# Nanobody changes against a Streptomycetaceae oxidoreductase

The target is an oxidoreductase from Streptomycetaceae, possibly a single domain of it. The site is a set of strands and their neighboring loops, and the binder is a 126-residue nanobody.

Target sequence: MDHVACRGGENFLKVWSHSGGRDSVDCYANRGRTNFGGWWVDRISTGNNDLIYYDENGDSVKIERWHDITFPNRPPKVSTIEIL

Starting nanobody: QVQLVESGGGLVQAGGSLRLSCAASGRTDSDHFMGWFRQAQGKEREFVATIRWAYGSPYYTNSVKGRFTISRDDATNTVYLQMNSLKPEDTAIYYCAAVESRVIIILNREESYDYWGQGTQVTVSS

This is the structural model for those sequences.
Amino acid sequence: MDHVACRGGENFLKVWSHSGGRDSVDCYANRGRTNFGGWWVDRISTGNNDLIYYDENGDSVKIERWHDITFPNRPPKVSTIEIL
Amino acid sequence: QVQLVESGGGLVQAGGSLRLSCAASGRTDSDHFMGWFRQAQGKEREFVATIRWAYGSPYYTNSVKGRFTISRDDATNTVYLQMNSLKPEDTAIYYCAAVESRVIIILNREESYDYWGQGTQVTVSS
Repeated sequence: MDHVACRGGENFLKVWSHSGGRDSVDCYANRGRTNFGGWWVDRISTGNNDLIYYDENGDSVKIERWHDITFPNRPPKVSTIEIL
Repeated sequence: QVQLVESGGGLVQAGGSLRLSCAASGRTDSDHFMGWFRQAQGKEREFVATIRWAYGSPYYTNSVKGRFTISRDDATNTVYLQMNSLKPEDTAIYYCAAVESRVIIILNREESYDYWGQGTQVTVSS
């Protein structure tokens, strides 16, 4: 699983997150899993990737490819992400 | 409508092995999750393992990793749970569960699963 530049990459897994008053947008490609560091996730665009995220409440959540999901109330605090 | 039938439960000594089977009948899509929950006496039902059918990708609760293996046979619409190194703490009714593909699935929560088997008892003696 690769952390990649977000430019022009509509196929990439794209994750909007925040921690400690900072905002971040991160893009990922290719099958695998990586630590996400417990940031609060505000939005996910899966692109051409089926995603599982693991939150700090112990849930494992699958999100299907080609969907754009916003978390308006209580964003999950995400420890790990995985492209299937 | 999907029907799930479990088999393979029984009594086994600690350190032993059992293989559970769950056969699905009726129509399922090609990309669904099928797996196992268990309920010990006086406890809430808990997630054990699930498999993504299309790719055979398994997911496990931490307490069974390295001991249990979930697999599937596409030709027979059957999921298996190979349980090795069994402990008395594994004693429970094991339920097969399935959910059709959808945008978001919380894999470890029973509320995500639409179809359930009748359960099969696994008893591990010390």

Numbering is sequential along each chain, with no antibody scheme applied. All structures and binding changes here are computational predictions, not laboratory measurements.

At the start, binder CDR3 pairs backbone to backbone with target Ser60, Lys62 and Glu64, while CDR2 lies against target Asp50, Ile52 and Leu84. Each trial is compared with the parent, the best design so far.

## Trial 1: Y59W

Y59W in CDR2 is predicted to boost binding. Binder Tyr59 packs only against target Ile52, whereas tryptophan also reaches target Tyr54 and Leu84 and hydrogen-bonds to Tyr54. The larger ring appears to cover this hydrophobic patch better, although binder Arg52 loses its packing against target Asp50. This variant becomes the parent.

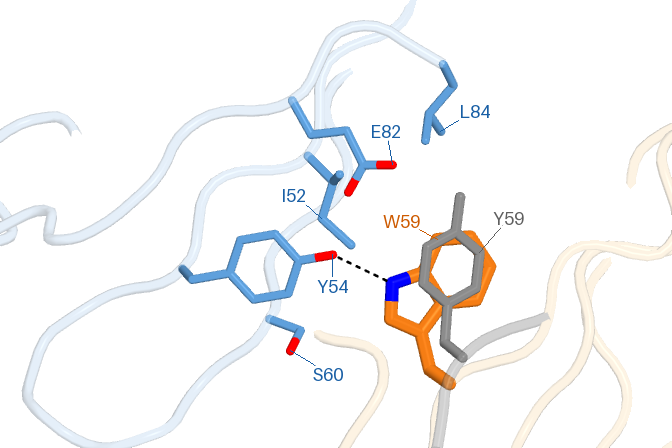
Y59W, with the old side chain in gray, the new one in orange, and target residues including Ile52, Tyr54 and Leu84 in blue. In every panel, a dashed line is a polar contact in that particular model; the text counts only contacts that most of the models share.

## Trial 2: S57Q/R102G

S57Q/R102G leaves predicted binding about the same. In CDR2, binder Ser57 has no stable contact, and glutamine only grazes target Leu84. In CDR3, Arg102 brushes target Lys62 and Glu64, and glycine brushes Glu64 alone. Neither position appears to contribute much here, and the parent stays.

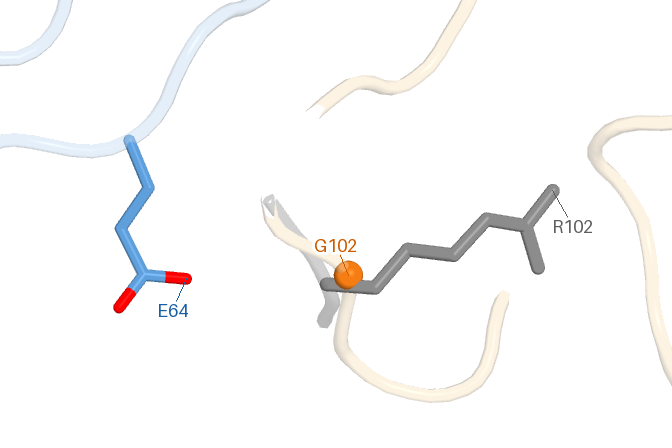
R102G beside target Glu64.

## Trial 3: F33L/R52H

F33L/R52H comes out behind in the prediction. Leucine in CDR1 loses the packing of binder Phe33 against target Lys62. Histidine gives up the salt bridge from binder Arg52 to target Asp50, along with packing on Leu84. Binder Trp59 also shifts, losing its hydrogen bond to target Tyr54. Either change could be responsible, and neither is kept.

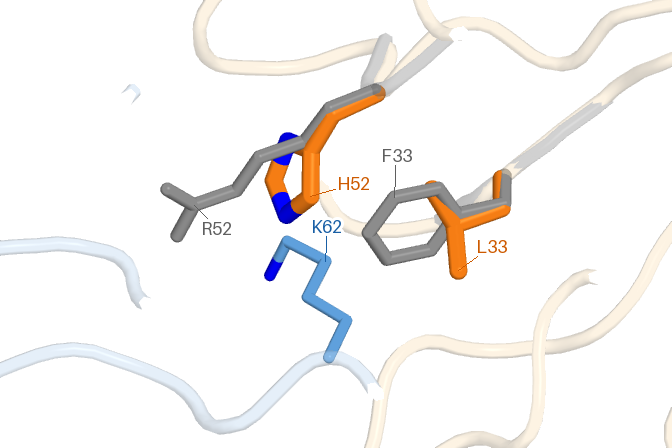
F33L/R52H near target Lys62, with the old binder laid onto the new pose.

## Trial 4: R52Y/S57Q

With R52Y/S57Q, the nanobody is predicted to bind better. Binder Tyr52 gives up the salt bridge to target Asp50, but keeps the Leu84 contact and packs against Lys62, where arginine brought a like charge. Binder Gln57 now hydrogen-bonds to target Glu82. Elsewhere, binder Tyr55 packs against target Leu84, and binder Ser101 bonds to target Glu64. Less repulsion and the added contacts may both help, and the pair is carried forward.

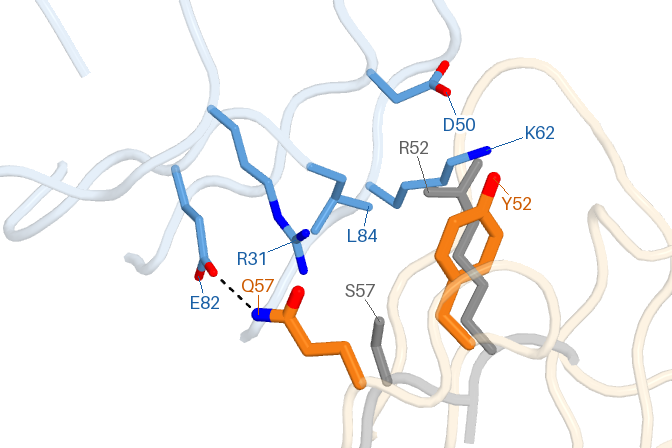
R52Y/S57Q among target Asp50, Lys62, Glu82 and Leu84.

## Trial 5: N108S

N108S in CDR3 is expected to reduce affinity sharply. Binder Asn108 packs against target Asp59 and hydrogen-bonds to both that residue and the Ser60 backbone. Serine keeps only the Asp59 bond, probably because a short hydroxyl cannot bridge both partners as the amide does. Binder Tyr52 also loses its packing on target Lys62. The parent stands.

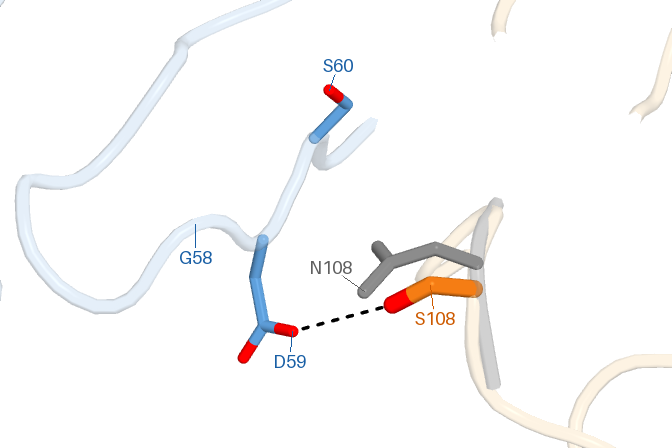
N108S beside target Gly58, Asp59 and Ser60.

## Trial 6: Y52Q

Y52Q makes the nanobody less likely to bind, by the model. Glutamine only skims target Lys62 and Leu84, where tyrosine packs against both. Binder Tyr55 also loses target Leu84, and binder Ser101 loses its bond to target Glu64. These indirect losses may matter as much as the ring itself. Tyr52 stays.

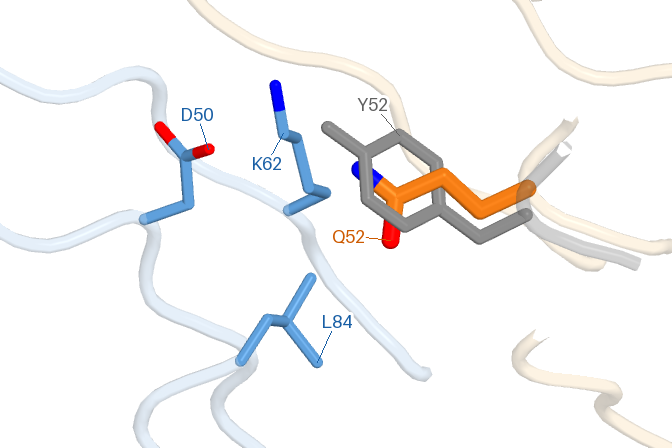
Y52Q near target Asp50, Lys62 and Leu84.

## Trial 7: W59Y/R102G

W59Y/R102G is predicted to diminish binding. Binder Tyr59 still packs against target Ile52 and Tyr54, but lacks tryptophan's Leu84 contact and hydrogen bond. Binder position 102 only brushes target Glu64 with either residue. The smaller ring is the likelier cause, though this pair does not isolate it. Both changes are dropped.

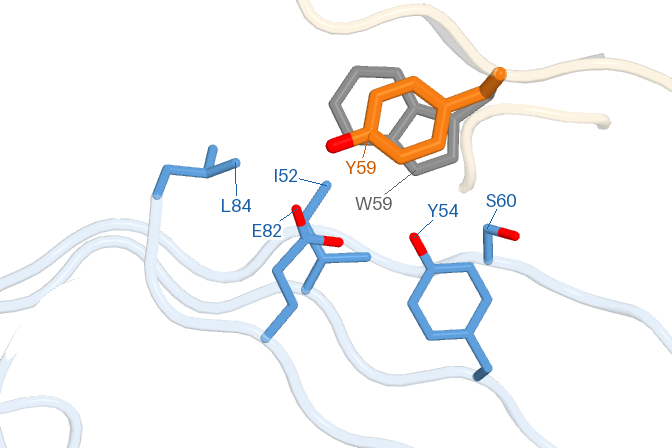
W59Y against target Ile52, Tyr54 and Leu84.

## Trial 8: N108K

For N108K, the prediction is worse binding. Lysine might seem a natural partner for target Asp59, but it forms no salt bridge and merely grazes Gly58 and Ser60. Both hydrogen bonds of binder Asn108 disappear, and extra packing by binder Ile105 and Leu107 apparently cannot compensate. Asparagine is retained.

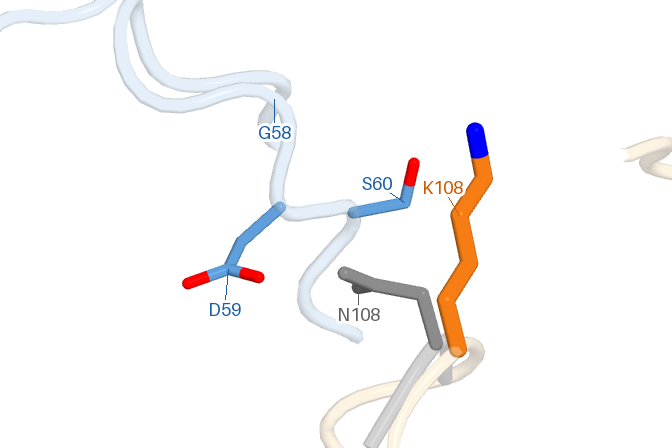
N108K near target Gly58, Asp59 and Ser60.

## Trial 9: A54R/E100L

A54R/E100L comes out ahead in the prediction. Neither binder position, 54 in CDR2 or 100 in CDR3, has a stable target contact before or after, and binder Ser101 loses its bond to target Glu64. The contacts do not explain the gain. An effect on loop shape or overall charge is possible, and both changes enter the parent.

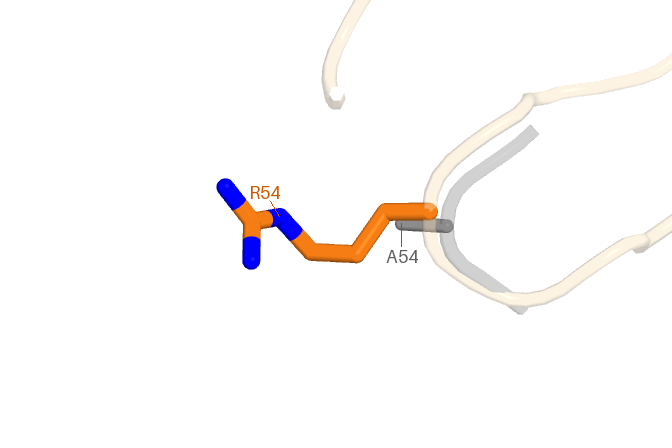
A54R, with no target residue close enough to draw.

## Trial 10: E110P

E110P makes no appreciable difference to predicted binding. Neither glutamate nor proline at this CDR3 position has a lasting contact with the target, which may explain the tolerance. The parent keeps Glu110.

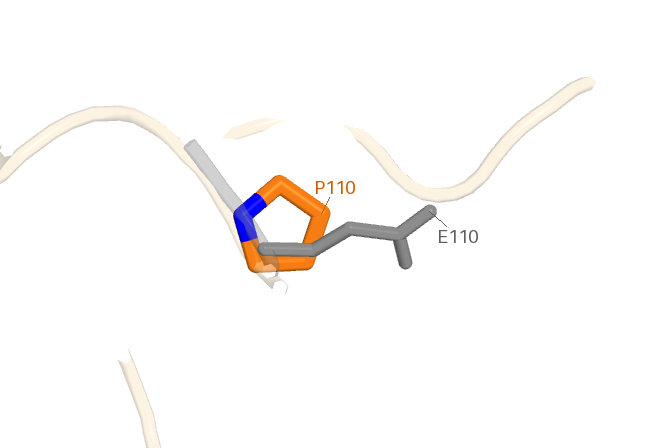
E110P, with no target residue within drawing range.

## Trial 11: F33Y/I106T

F33Y/I106T is predicted to bind far worse. Binder Tyr33 keeps its packing against target Lys62 and adds a hydrogen bond to it. Binder Thr106 still touches target Asp59 and Val61, while binder Gln57 loses its bond to target Glu82. A smaller, polar threonine may cover Val61 poorly, but the contacts hardly account for so large a drop, and the two changes cannot be separated. Neither is adopted.

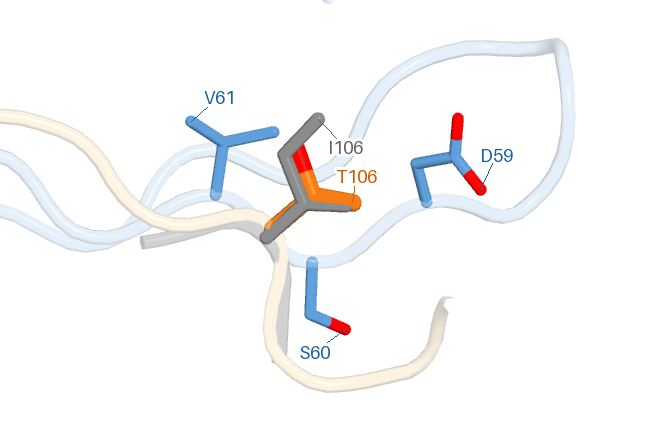
I106T beside target Asp59, Ser60 and Val61.

## Trial 12: Y52S

Y52S is expected to enhance affinity. Serine has no stable target contact, so the packing of binder Tyr52 against target Lys62 and Leu84 is gone. However, binder Tyr55 now packs against target Asp50 and hydrogen-bonds to it, while binder Arg54 comes near the like-charged target Arg65. A small residue may let CDR2 settle differently, which the longer glutamine did not achieve in an earlier parent. Ser52 is carried forward.

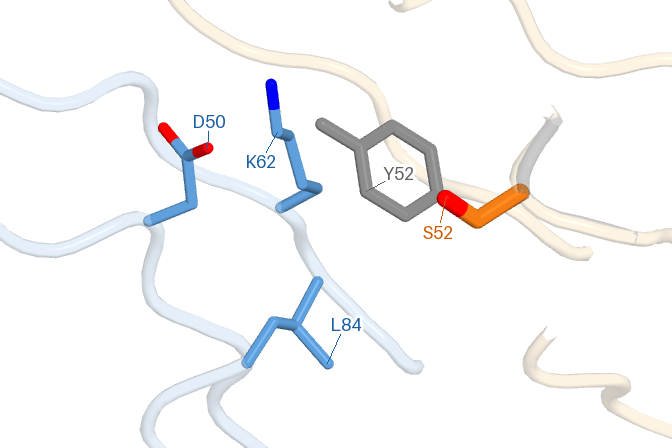
Y52S near target Asp50, Lys62 and Leu84.

## Trial 13: W59Y

On its own, W59Y is predicted to diminish binding. The binder residue again loses its packing against target Leu84 and its hydrogen bond to target Tyr54. Binder Gln57 trades its bond to target Glu82 for packing on Leu84. This supports the inference that tryptophan's reach suits the patch, and Trp59 remains.

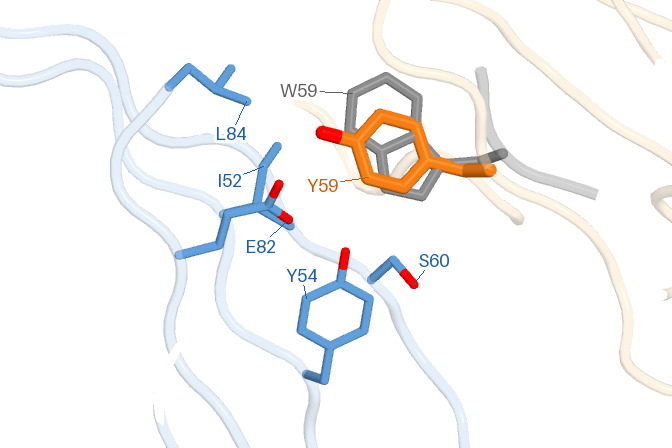
W59Y beside target Ile52, Tyr54, Glu82 and Leu84.

## Trial 14: D31T/R109L

D31T/R109L is much less likely to bind, by the model. In the parent, CDR1 Asp31 sits near the like-charged target Asp50, and CDR3 Arg109 forms a salt bridge with target Asp59. The variant cannot be placed reliably, so its contacts are unknown. Losing the salt bridge is a plausible but unproven cause. The parent is unchanged.

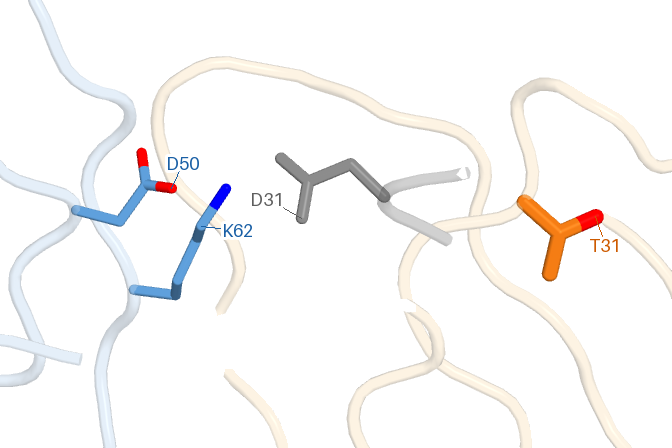
D31T near target Asp50 and Lys62, with the variant laid onto the earlier design's pose.

## Trial 15: F33W/R102G

F33W/R102G falls far behind in the prediction. Binder Trp33 adds target Ile52 and Leu84 to phenylalanine's Lys62 contact, and binder Gly102 makes a backbone hydrogen bond to target Lys62, which arginine only brushes. These gains do not explain the result. R102G was part of a neutral pair earlier, so suspicion falls on the bulkier ring, without proof. Both are discarded.

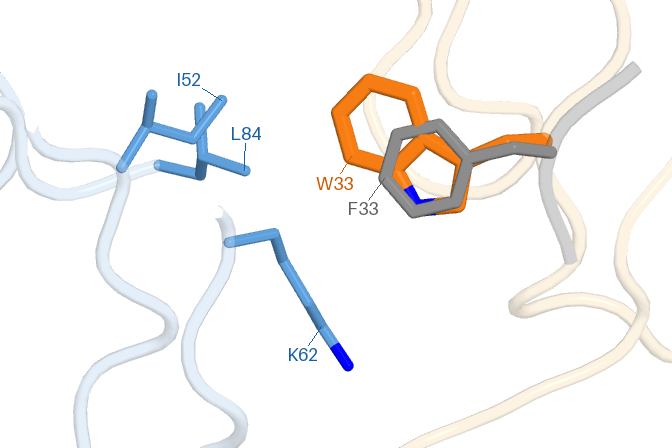
F33W against target Ile52, Lys62 and Leu84.

## Trial 16: Q57Y/N108Q

Q57Y/N108Q is expected to reduce affinity. Binder Tyr57 preserves the hydrogen bond to target Glu82 and adds packing against Glu82 and Leu84. Binder Gln108 bonds to target Ser60 and packs against Asp59, but loses asparagine's hydrogen bond to Asp59. The longer side chain may misplace the amide, though the tyrosine could also contribute. The parent stays.

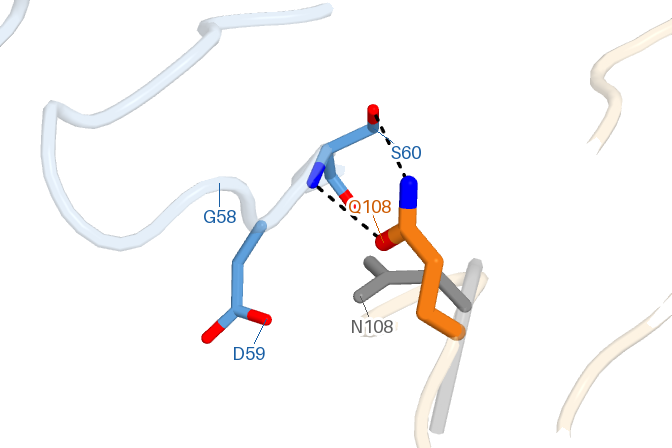
N108Q beside target Gly58, Asp59 and Ser60.

## Trial 17: Y55T

Y55T in CDR2 brings a large predicted loss of binding. Binder Tyr55 hydrogen-bonds to target Asp50 and Arg65 and packs against Asp50 and Leu84. Threonine keeps none of these contacts, presumably because it is too short. A new salt bridge from binder Arg54 to target Asp50 does not appear to make up for them, and Tyr55 is kept.

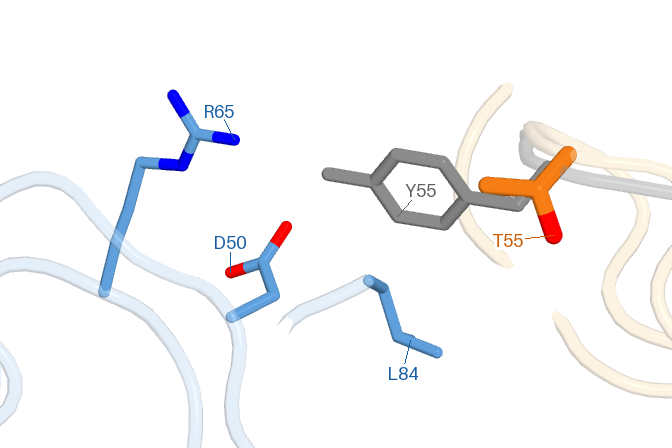
Y55T near target Asp50, Arg65 and Leu84.

## Trial 18: Y55Q/I105Q

With Y55Q/I105Q, predicted binding is far worse. Binder Gln55 reaches target Leu84 but loses Asp50 and Arg65, and binder Arg54 again pairs with target Asp50. In CDR3, Gln105 keeps isoleucine's backbone bond to target Lys62. Losing the tyrosine fits the previous trial, although a cost from I105Q cannot be excluded. Neither change is kept.

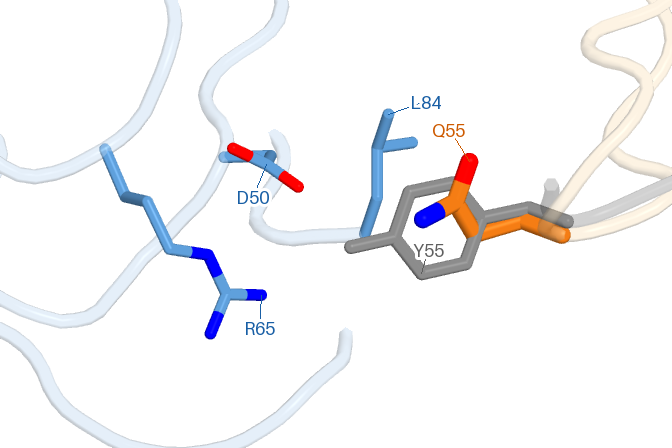
Y55Q near target Asp50, Arg65 and Leu84.

## Trial 19: N108P

N108P is predicted to diminish binding severely. Proline packs against target Asp59 and Ser60 but loses both hydrogen bonds of binder Asn108. It has no hydrogen-bond donor, and its rigid ring may also strain CDR3. The parent keeps asparagine.

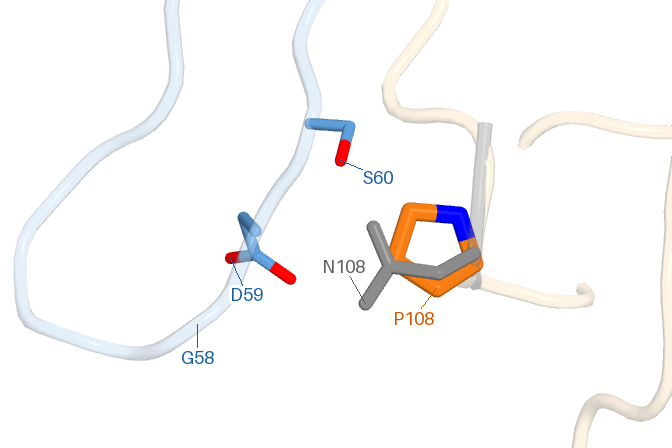
N108P beside target Gly58, Asp59 and Ser60.

## The resulting design

The best design is the one from trial 12, carrying R52S/A54R/S57Q/Y59W/E100L relative to the start. It is predicted to bind far better than the starting nanobody, and its interface is modelled with confidence.

Final sequence: QVQLVESGGGLVQAGGSLRLSCAASGRTDSDHFMGWFRQAQGKEREFVATISWRYGQPWYTNSVKGRFTISRDDATNTVYLQMNSLKPEDTAIYYCAAVLSRVIIILNREESYDYWGQGTQVTVSS

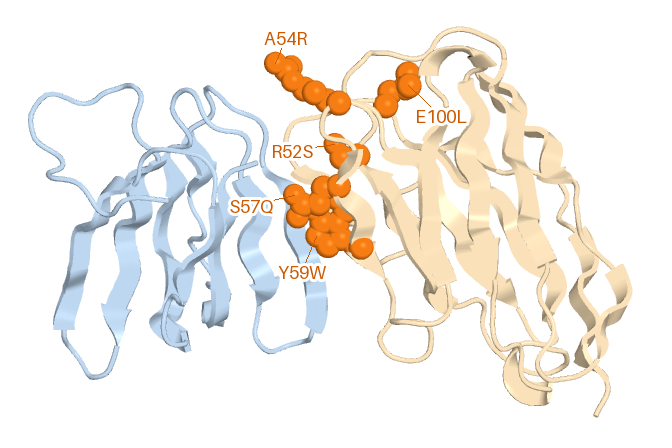
The whole final complex, with the target in pale blue, the binder in pale orange, and side chains that differ from the start as orange spheres.

## What this target wants from a binder

The predictions favor a CDR3 that pairs with the target's strand, with binder Val103, Ile105 and Leu107 bonding to the backbone of target Glu64, Lys62 and Ser60. Between them, hydrophobic binder Ile104 and Ile106 rest on target Ile69 and Val61. Binder position 108 does best as asparagine, the only residue tried that bonds to both target Asp59 and the Ser60 backbone. Binder Arg109 adds a salt bridge to Asp59.

In CDR2, the predictions favor tryptophan at 59 over target Ile52, Tyr54 and Leu84, and tyrosine at 55 spanning target Asp50, Arg65 and Leu84. A small serine is preferred at binder 52 once Arg54 and Leu100 are present, and binder Gln57 supplies a hydrogen bond to target Glu82.

The clearest changes to avoid are shrinking binder Trp59 or Tyr55 and replacing Asn108. Changes to binder Phe33, Ile105, Ile106 and Arg109 also came out behind, though only in pairs. Added contacts alone do not ensure better predicted binding at this site.